Engineer: The target is a translational machinery protein from Myxococcia: MALHTVIWIDHSQARIFDFDDESVHEVDVEAPHRHVRSRAAVSGRKEDSSGFFHDVAEKLNADHELLITGPSDAKLGLIKHIHAHHAALVPNIVGVETVDHPSDGQIVAYAKKYFRAADRLR

The starting nanobody, numbered sequentially along its chain, is: EVQLVESGGGLVEAGGSLRLSCVASGLTFSIAAMAWFRQVPGQEREFVSHILWDVGLPYYADSVKGRFTISRDNAKNAMYLQMNELKPDDTAVYYCAATLKGGRFGVRPRNWQFWGQGTQVTVSS

Co-folded model of the target and the binder:
């Protein structure tokens, strides 16, 4: 069962793609917007990147190999969060790569190339 | 081309400590992660620990968590494994593994691109 997940994450959003050779399924998670008129802000919360990373981790499939990507430090924050709070997923993390603001098609193409490229190195 | 050389193995009594070292050569500074695996004859290589190179973030197999500590020295392209409270069940050949940026890591041996020759650790009771 060679199912793969690629996550692209920055501080505003995560785009999650589950794929195999034949199909791609996407789920998106948005970080809480800076307060404009948020119901969460009214209820008084120190919600931060931790809640966002939790929501992302909840969407990940523990049976898939995970490639985590993103342009900056959010991907490292996600990984640290998974290590601390979602330990069952850690064995599934197989790669971490910097990818700057790709289209959805570019993310999926990158991930497919990434998993194939690992087969060639000696 | 990457070459990995392990050192620090040997014979130690149960409850004792050893420190393993692995030095990578032939690299430019493109390491994504390095790992320790171990193998008992007749069995597959077993994951022990890995470390994400740029951030120094470690991960451990349950069987060694709390007893073993992985670390690295970026400047020397070296990785270390401090093994405390050693048990006879820790007896194995210990292998260093590395993967470059763009490659895979994780807990499965097949993910890793480069391997050392191994160093024997024997824990006597």
């Amino acid at each position: 069962m060679a199912l793969h997940t690629v996550i692209w994450i920055d501080h505003s959003q995560a785009r999650i793609f589950d794929f195999d050779d034949e199909s791609v399924h996407e789920v998106d998670v948005e970080a809480p917007h800076r307060h404009v008129r948020s119901r969460a802000a009214v209820s008084g919360r120190k919600e931060d990147s931790s809640g966002f990373f939790h929501d992302v981790a909840e969407k990940l499939n523990a049976d898939h190999e995970l490639l985590i990507t993103g342009p900056s430090d959010a991907k490292l924050g996600l990984i640290k969060h998974i290590h601390a709070h979602h330990a069952a997923l850690v064995p599934n993390i197989v790669g971490v790569e910097t990818v700057d603001h790709p289209s959805d098609g570019q993310i999926v193409a990158y991930a497919k190339k990434y998993f194939r490229a690992a087969d060639r190195l000696r | 081309e990457v070459q990995l050389v392990e050192s620090g193995g040997g014979l130690v009594e149960a409850g004792g400590s050893l420190r393993l070292s692995c030095v990578a050569s032939g690299l430019t500074f493109s390491i994504a992660a390095m790992a320790w695996f171990r193998q008992v004859p007749g069995q597959e290589r077993e994951f022990v620990s890995h470390i994400l190179w740029d951030v120094g973030l470690p991960y451990y197999a349950d069987s060694v968590k709390g007893r073993f500590t992985i670390s690295r020295d970026n400047a020397k392209n070296a990785m270390y494994l401090q093994m405390n409270e050693l048990k006879p069940d820790d007896t194995a050949v210990y292998y260093c593994a590395a993967t470059l940026k763009g490659g895979r890591f994780g807990v499965r041996p097949r993910n890793w691109q480069f391997w050392g020759q191994g160093t024997q650790v024997t824990v006597s009771s």

Analyst: All structures and binding outcomes here are computed predictions rather than measurements.

Engineer: Does G102M make the nanobody bind the target better?

Analyst: No, it is predicted to bind far worse. G102, in the binder's CDR3 loop, makes a backbone hydrogen bond to target E97. With methionine there, the binder cannot be placed reliably, which suggests the loop has little room for a side chain.

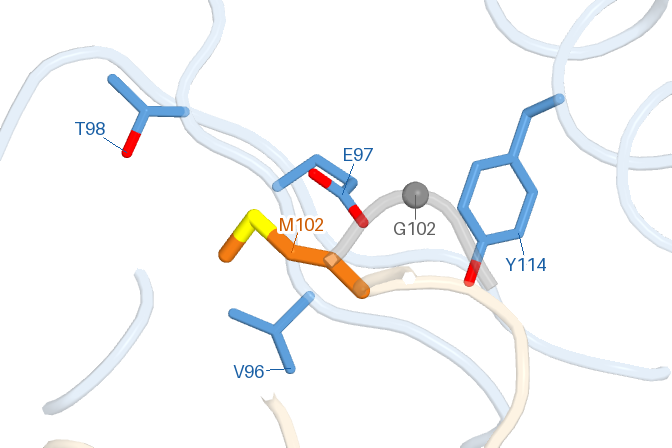
G102M overlaid on the earlier pose near target V96, E97, T98 and Y114, with the old residue gray, the new one orange and the target's residues blue. Throughout, dashed lines are the polar contacts of just the one model drawn; the text goes by what most predictions agree on, which may be fewer bonds.

Engineer: Does G103Y, next door, favour binding or disfavour it?

Analyst: Neither, the prediction suggests. The backbone hydrogen bond to target Y114 survives, and the tyrosine ring adds contacts with target A117 and L121. They bring no evident benefit, so the starting design remains the incumbent.

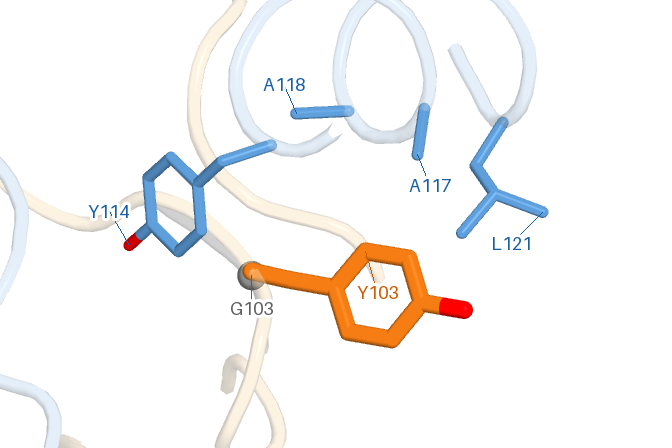
G103Y with target Y114, A117, A118 and L121.

Engineer: Can you tell me whether F105L improves or worsens binding?

Analyst: It greatly worsens predicted binding. The binder's CDR3 phenylalanine lies along target I93, V94, G95 and V96. Leucine keeps the backbone-to-backbone hydrogen bond with V94 but rests against that residue alone, so the ring's broad coverage probably matters.

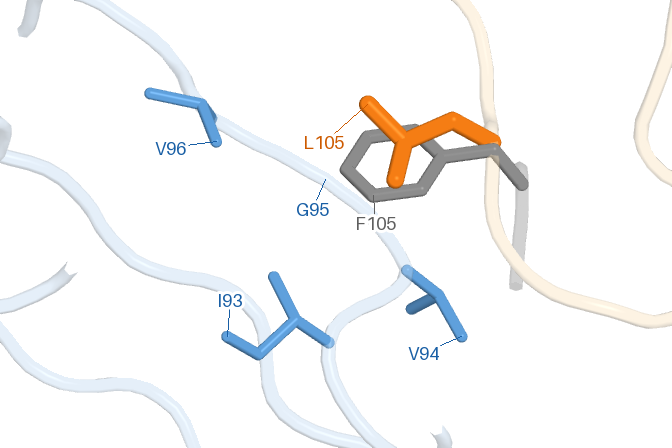
F105L beside target I93, V94, G95 and V96.

Engineer: Does V107A give better binding?

Analyst: No, modelled binding is weaker. The binder's V107, also in CDR3, leans on target P91 in a helix. Alanine makes no lasting contact and seems too short to reach that nonpolar ring.

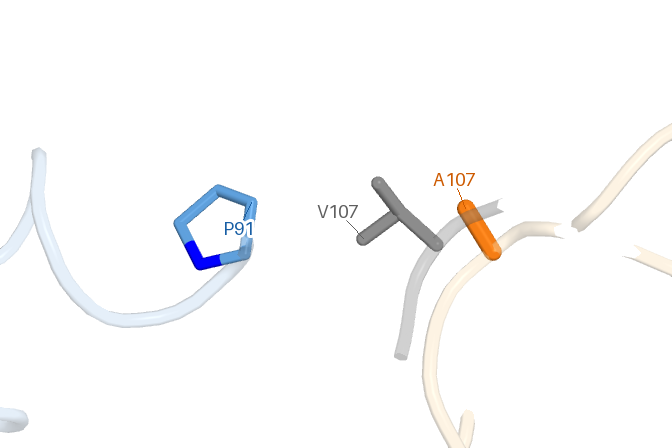
V107A with target P91.

Engineer: In CDR2, does Y59V favour binding or disfavour it?

Analyst: It disfavours it in the prediction. Tyrosine spans the target's helical residues H83, V90 and P91, whereas valine reaches only V90. The smaller side chain probably leaves too much of that surface uncovered.

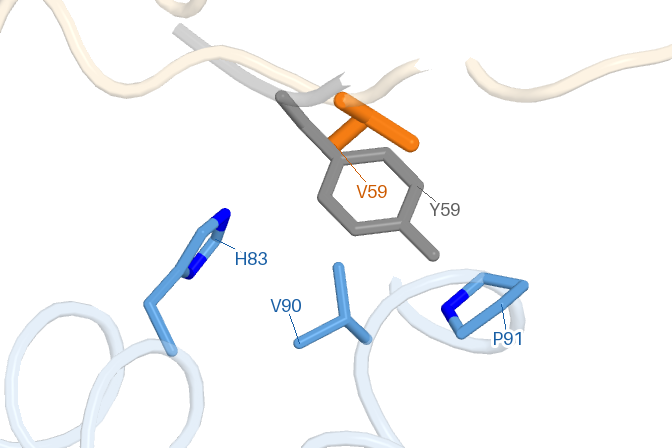
Y59V with target H83, V90 and P91.

Engineer: Does the binder mutation F114W improve or worsen binding?

Analyst: Neither; it looks neutral in the model. Neither ring holds a consistent contact with the target from this CDR3 position, so the extra size apparently has nothing to act on. The starting design stays.

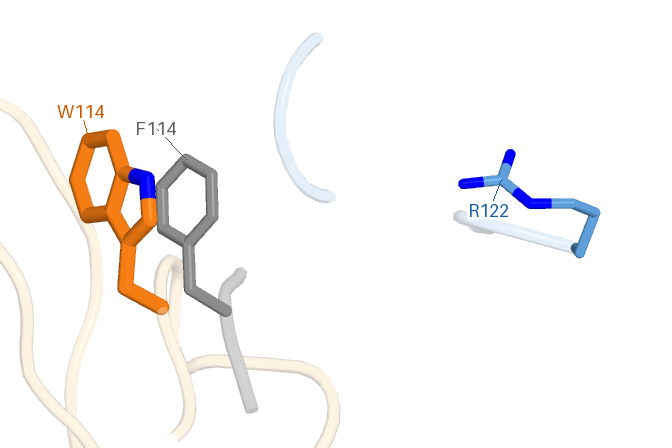
Binder mutation F114W with target R122.

Engineer: Does G102Y make it bind better?

Analyst: No, predicted binding is far worse. Where glycine's backbone bonds to target E97, tyrosine leaves no dependable bound arrangement. As with methionine, crowding is plausible, though the loop may also need backbone angles that glycine adopts most easily.

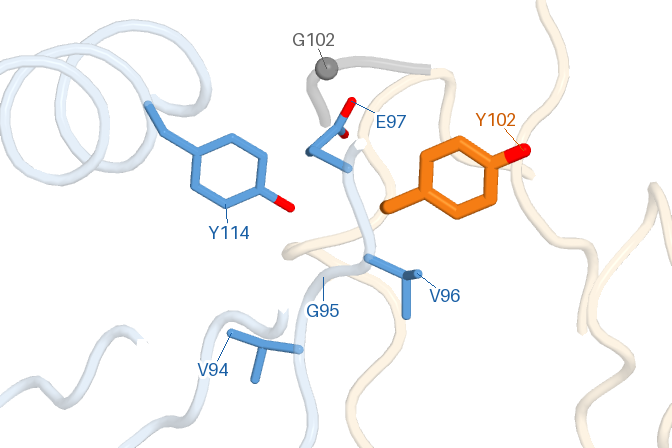
G102Y overlaid on the earlier pose, with target V94, G95, V96, E97 and Y114.

Engineer: Is G103T favourable or unfavourable for binding?

Analyst: Unfavourable, by the prediction. Threonine retains glycine's backbone hydrogen bond to target Y114, so the contacts don't explain the drop. Size alone can't either, since tyrosine is tolerated. Branching close to the backbone might strain the loop.

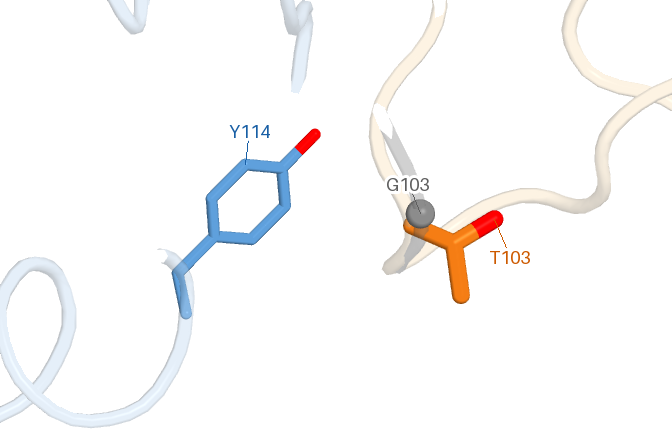
G103T with target Y114.

Engineer: Can you tell me whether L52F improves or worsens binding?

Analyst: It improves predicted binding, and this mutant becomes the incumbent. Leucine at this CDR2 position touches only target I79. Phenylalanine reaches L76 and I79 on a target helix and V96 on a strand, probably filling the hydrophobic space between them better. Elsewhere, binder V55 gains contact with target K80, while binder Y59 loses target H83.

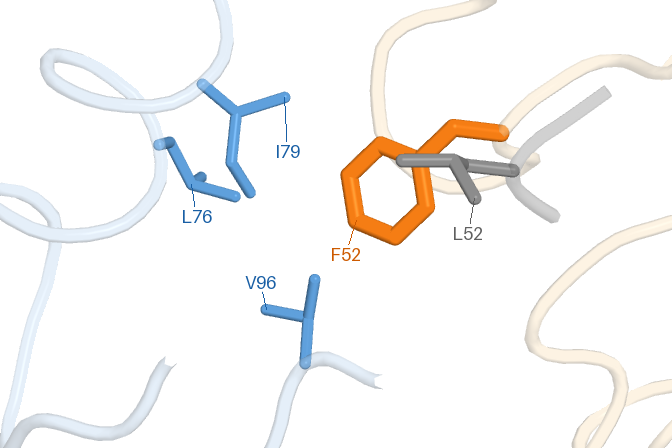
L52F among target L76, I79 and V96.

Engineer: With F52 in place, does G102T strengthen binding?

Analyst: No, it is expected to bind far more weakly. The incumbent's glycine bonds through its backbone to target E97, but the mutant yields no trustworthy complex. Even a fairly small side chain seems to disturb this part of the loop.

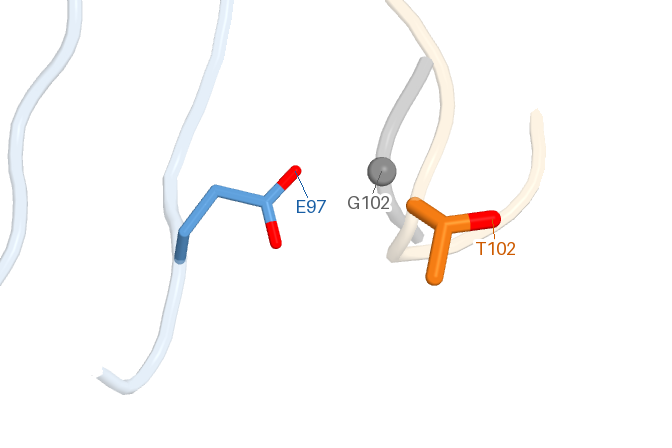
G102T with target E97.

Engineer: Does R104L favour binding or disfavour it?

Analyst: It favours it in the model, and joins L52F in the incumbent. The CDR3 arginine forms salt bridges with target E65 and D119 and touches Y114 and A118, but sits near the target's similarly positive R122. Leucine gives up the bridges and nestles against target V94, Y114, F115, A118 and R122. Wider nonpolar contact and less repulsion may outweigh both that loss and the loss of binder P58's backbone hydrogen bond to target H83.

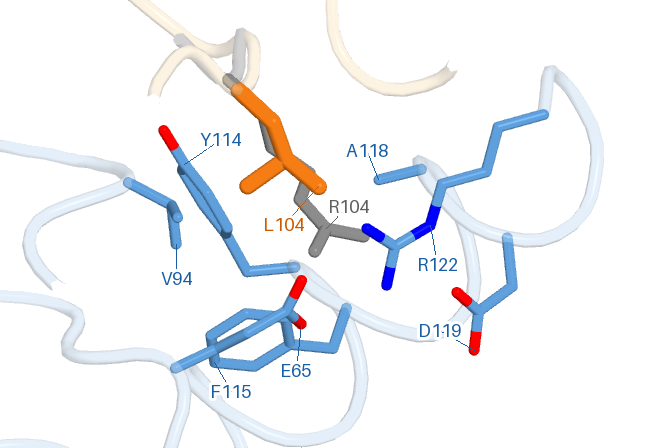
R104L with target E65, V94, Y114, F115, A118, D119 and R122.

Engineer: Does P58A improve binding or worsen it?

Analyst: It worsens computed binding. Proline and alanine both merely graze target H83, so the contacts offer no explanation. Proline's rigidity may help hold the binder's CDR2 in shape.

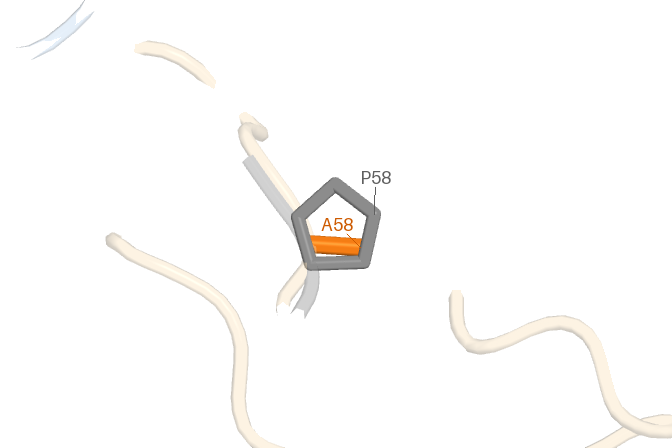
P58A, with no target residue near enough to be drawn.

Engineer: Does F105L make the current incumbent bind better?

Analyst: No, predicted binding again falls sharply. Contact along target I93 to V96 shrinks to V94, with the backbone hydrogen bond intact. Binder F52 also trades target L76 and V96 for I93, hinting that the two binder positions influence each other. Binder V55 gains target L76 and binder P58 regains its bond to target H83, apparently without compensating.

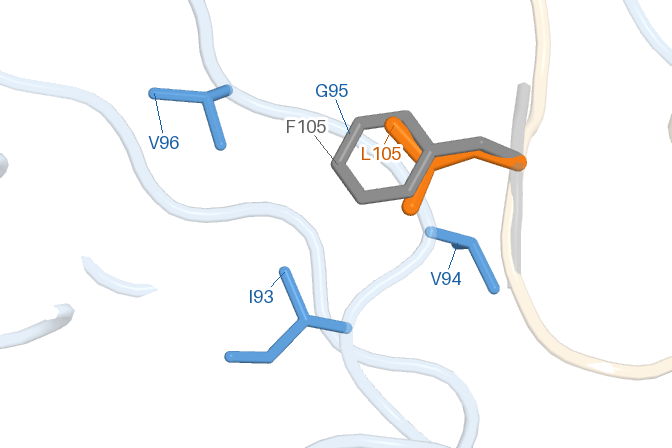
F105L in the L52F/R104L background, with target I93, V94, G95 and V96.

Engineer: Does F52Q favour or disfavour binding?

Analyst: It strongly disfavours it, according to the prediction. Phenylalanine sits against target L76, I79 and V96, while glutamine only brushes I79, H83, I93 and V96. A polar amide is probably a poor match for this largely hydrophobic patch. Binder L57 also loses target I79, and binder L104 loses target R122.

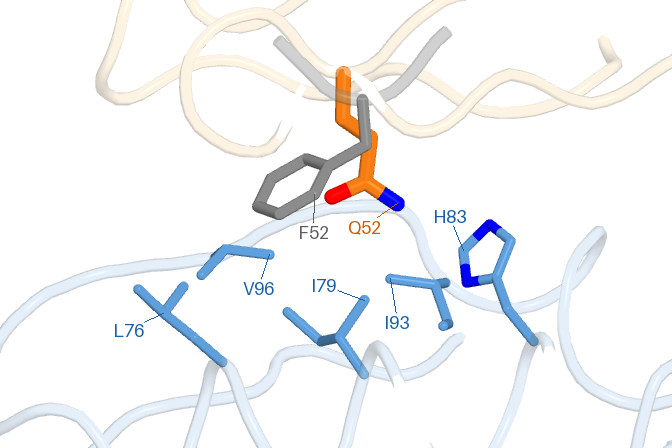
F52Q with target L76, I79, H83, I93 and V96.

Engineer: Can you tell me whether F105Y improves or worsens binding?

Analyst: It improves modelled binding, making L52F/R104L/F105Y the incumbent. Tyrosine keeps an aromatic ring against target I93, V94 and G95, along with the backbone bond to V94, but no longer contacts V96. Meanwhile, binder D54 meets target L76, and binder P58 recovers its backbone hydrogen bond to target H83. The added hydroxyl has no evident partner, so the gain may come from a small shift in how the binder sits.

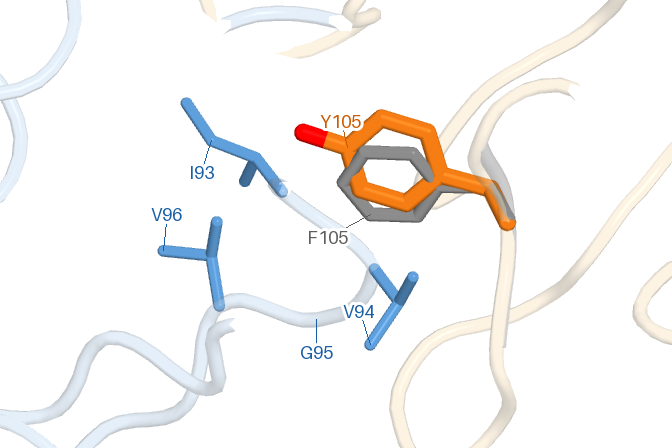
F105Y beside target I93, V94, G95 and V96.

Engineer: Does restoring arginine with L104R give better binding?

Analyst: No, predicted binding is worse. Arginine recovers a salt bridge with target E65 and still touches V94, Y114 and A118, but lacks leucine's contacts with F115 and R122. Binder N111 also loses a hydrogen bond to target R122. This supports the idea that nonpolar fit is worth more here than a charge pair.

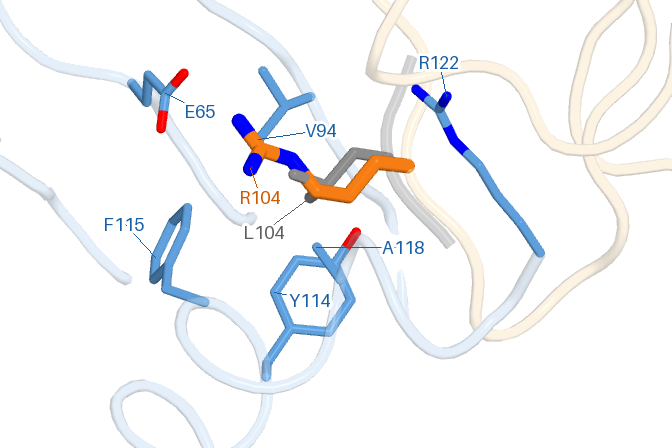
L104R with target E65, V94, Y114, F115, A118 and R122.

Engineer: Does G103H favour binding or disfavour it?

Analyst: It is predicted to disfavour it heavily. Glycine's backbone bonds to target Y114, but with histidine no convincing placement emerges, leaving no contacts to explain the result. Tyrosine's neutral outcome comes from the starting design, so the difference could reflect either the side chain or the mutations since added.

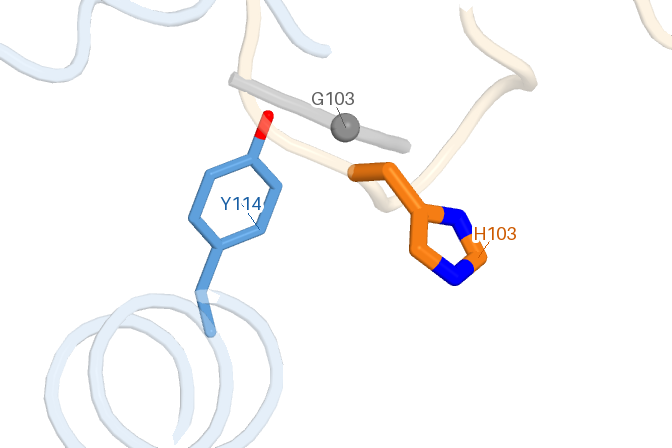
G103H with target Y114.

Engineer: Which design is best overall?

Analyst: L52F/R104L/F105Y, which has a confidently modelled interface and is predicted to bind far better than the start. Its sequence is: EVQLVESGGGLVEAGGSLRLSCVASGLTFSIAAMAWFRQVPGQEREFVSHIFWDVGLPYYADSVKGRFTISRDNAKNAMYLQMNELKPDDTAVYYCAATLKGGLYGVRPRNWQFWGQGTQVTVSS

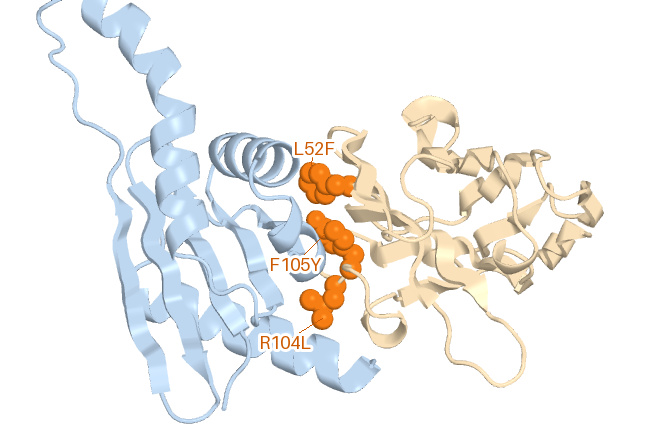
The final complex, with the target pale blue, the binder pale orange and the side chains changed by L52F/R104L/F105Y as orange spheres.

Engineer: What does this target want from a binder?

Analyst: The predictions favour broad nonpolar coverage from CDR2 and CDR3. In CDR2, that means phenylalanine at 52 across target L76, I79 and V96, proline at 58, and tyrosine at 59 over target V90 and P91. Binder D54, V55 and L57 also contact the target's helical surface, though no mutant tests them.

In CDR3, they favour leucine at 104 against the target helix bearing Y114, F115 and A118, an aromatic ring at 105, preferably tyrosine, along target I93 to G95, and valine at 107 on target P91. Glycine looks necessary at binder position 102 and is the safest choice at 103; their backbones bond to target E97 and Y114, respectively.

On the binder, the predictions argue against adding a side chain at 102, threonine or histidine at 103, alanine at 58, shrinking 59, 105 or 107, a polar amide at 52, and arginine at 104, even though it forms a salt bridge.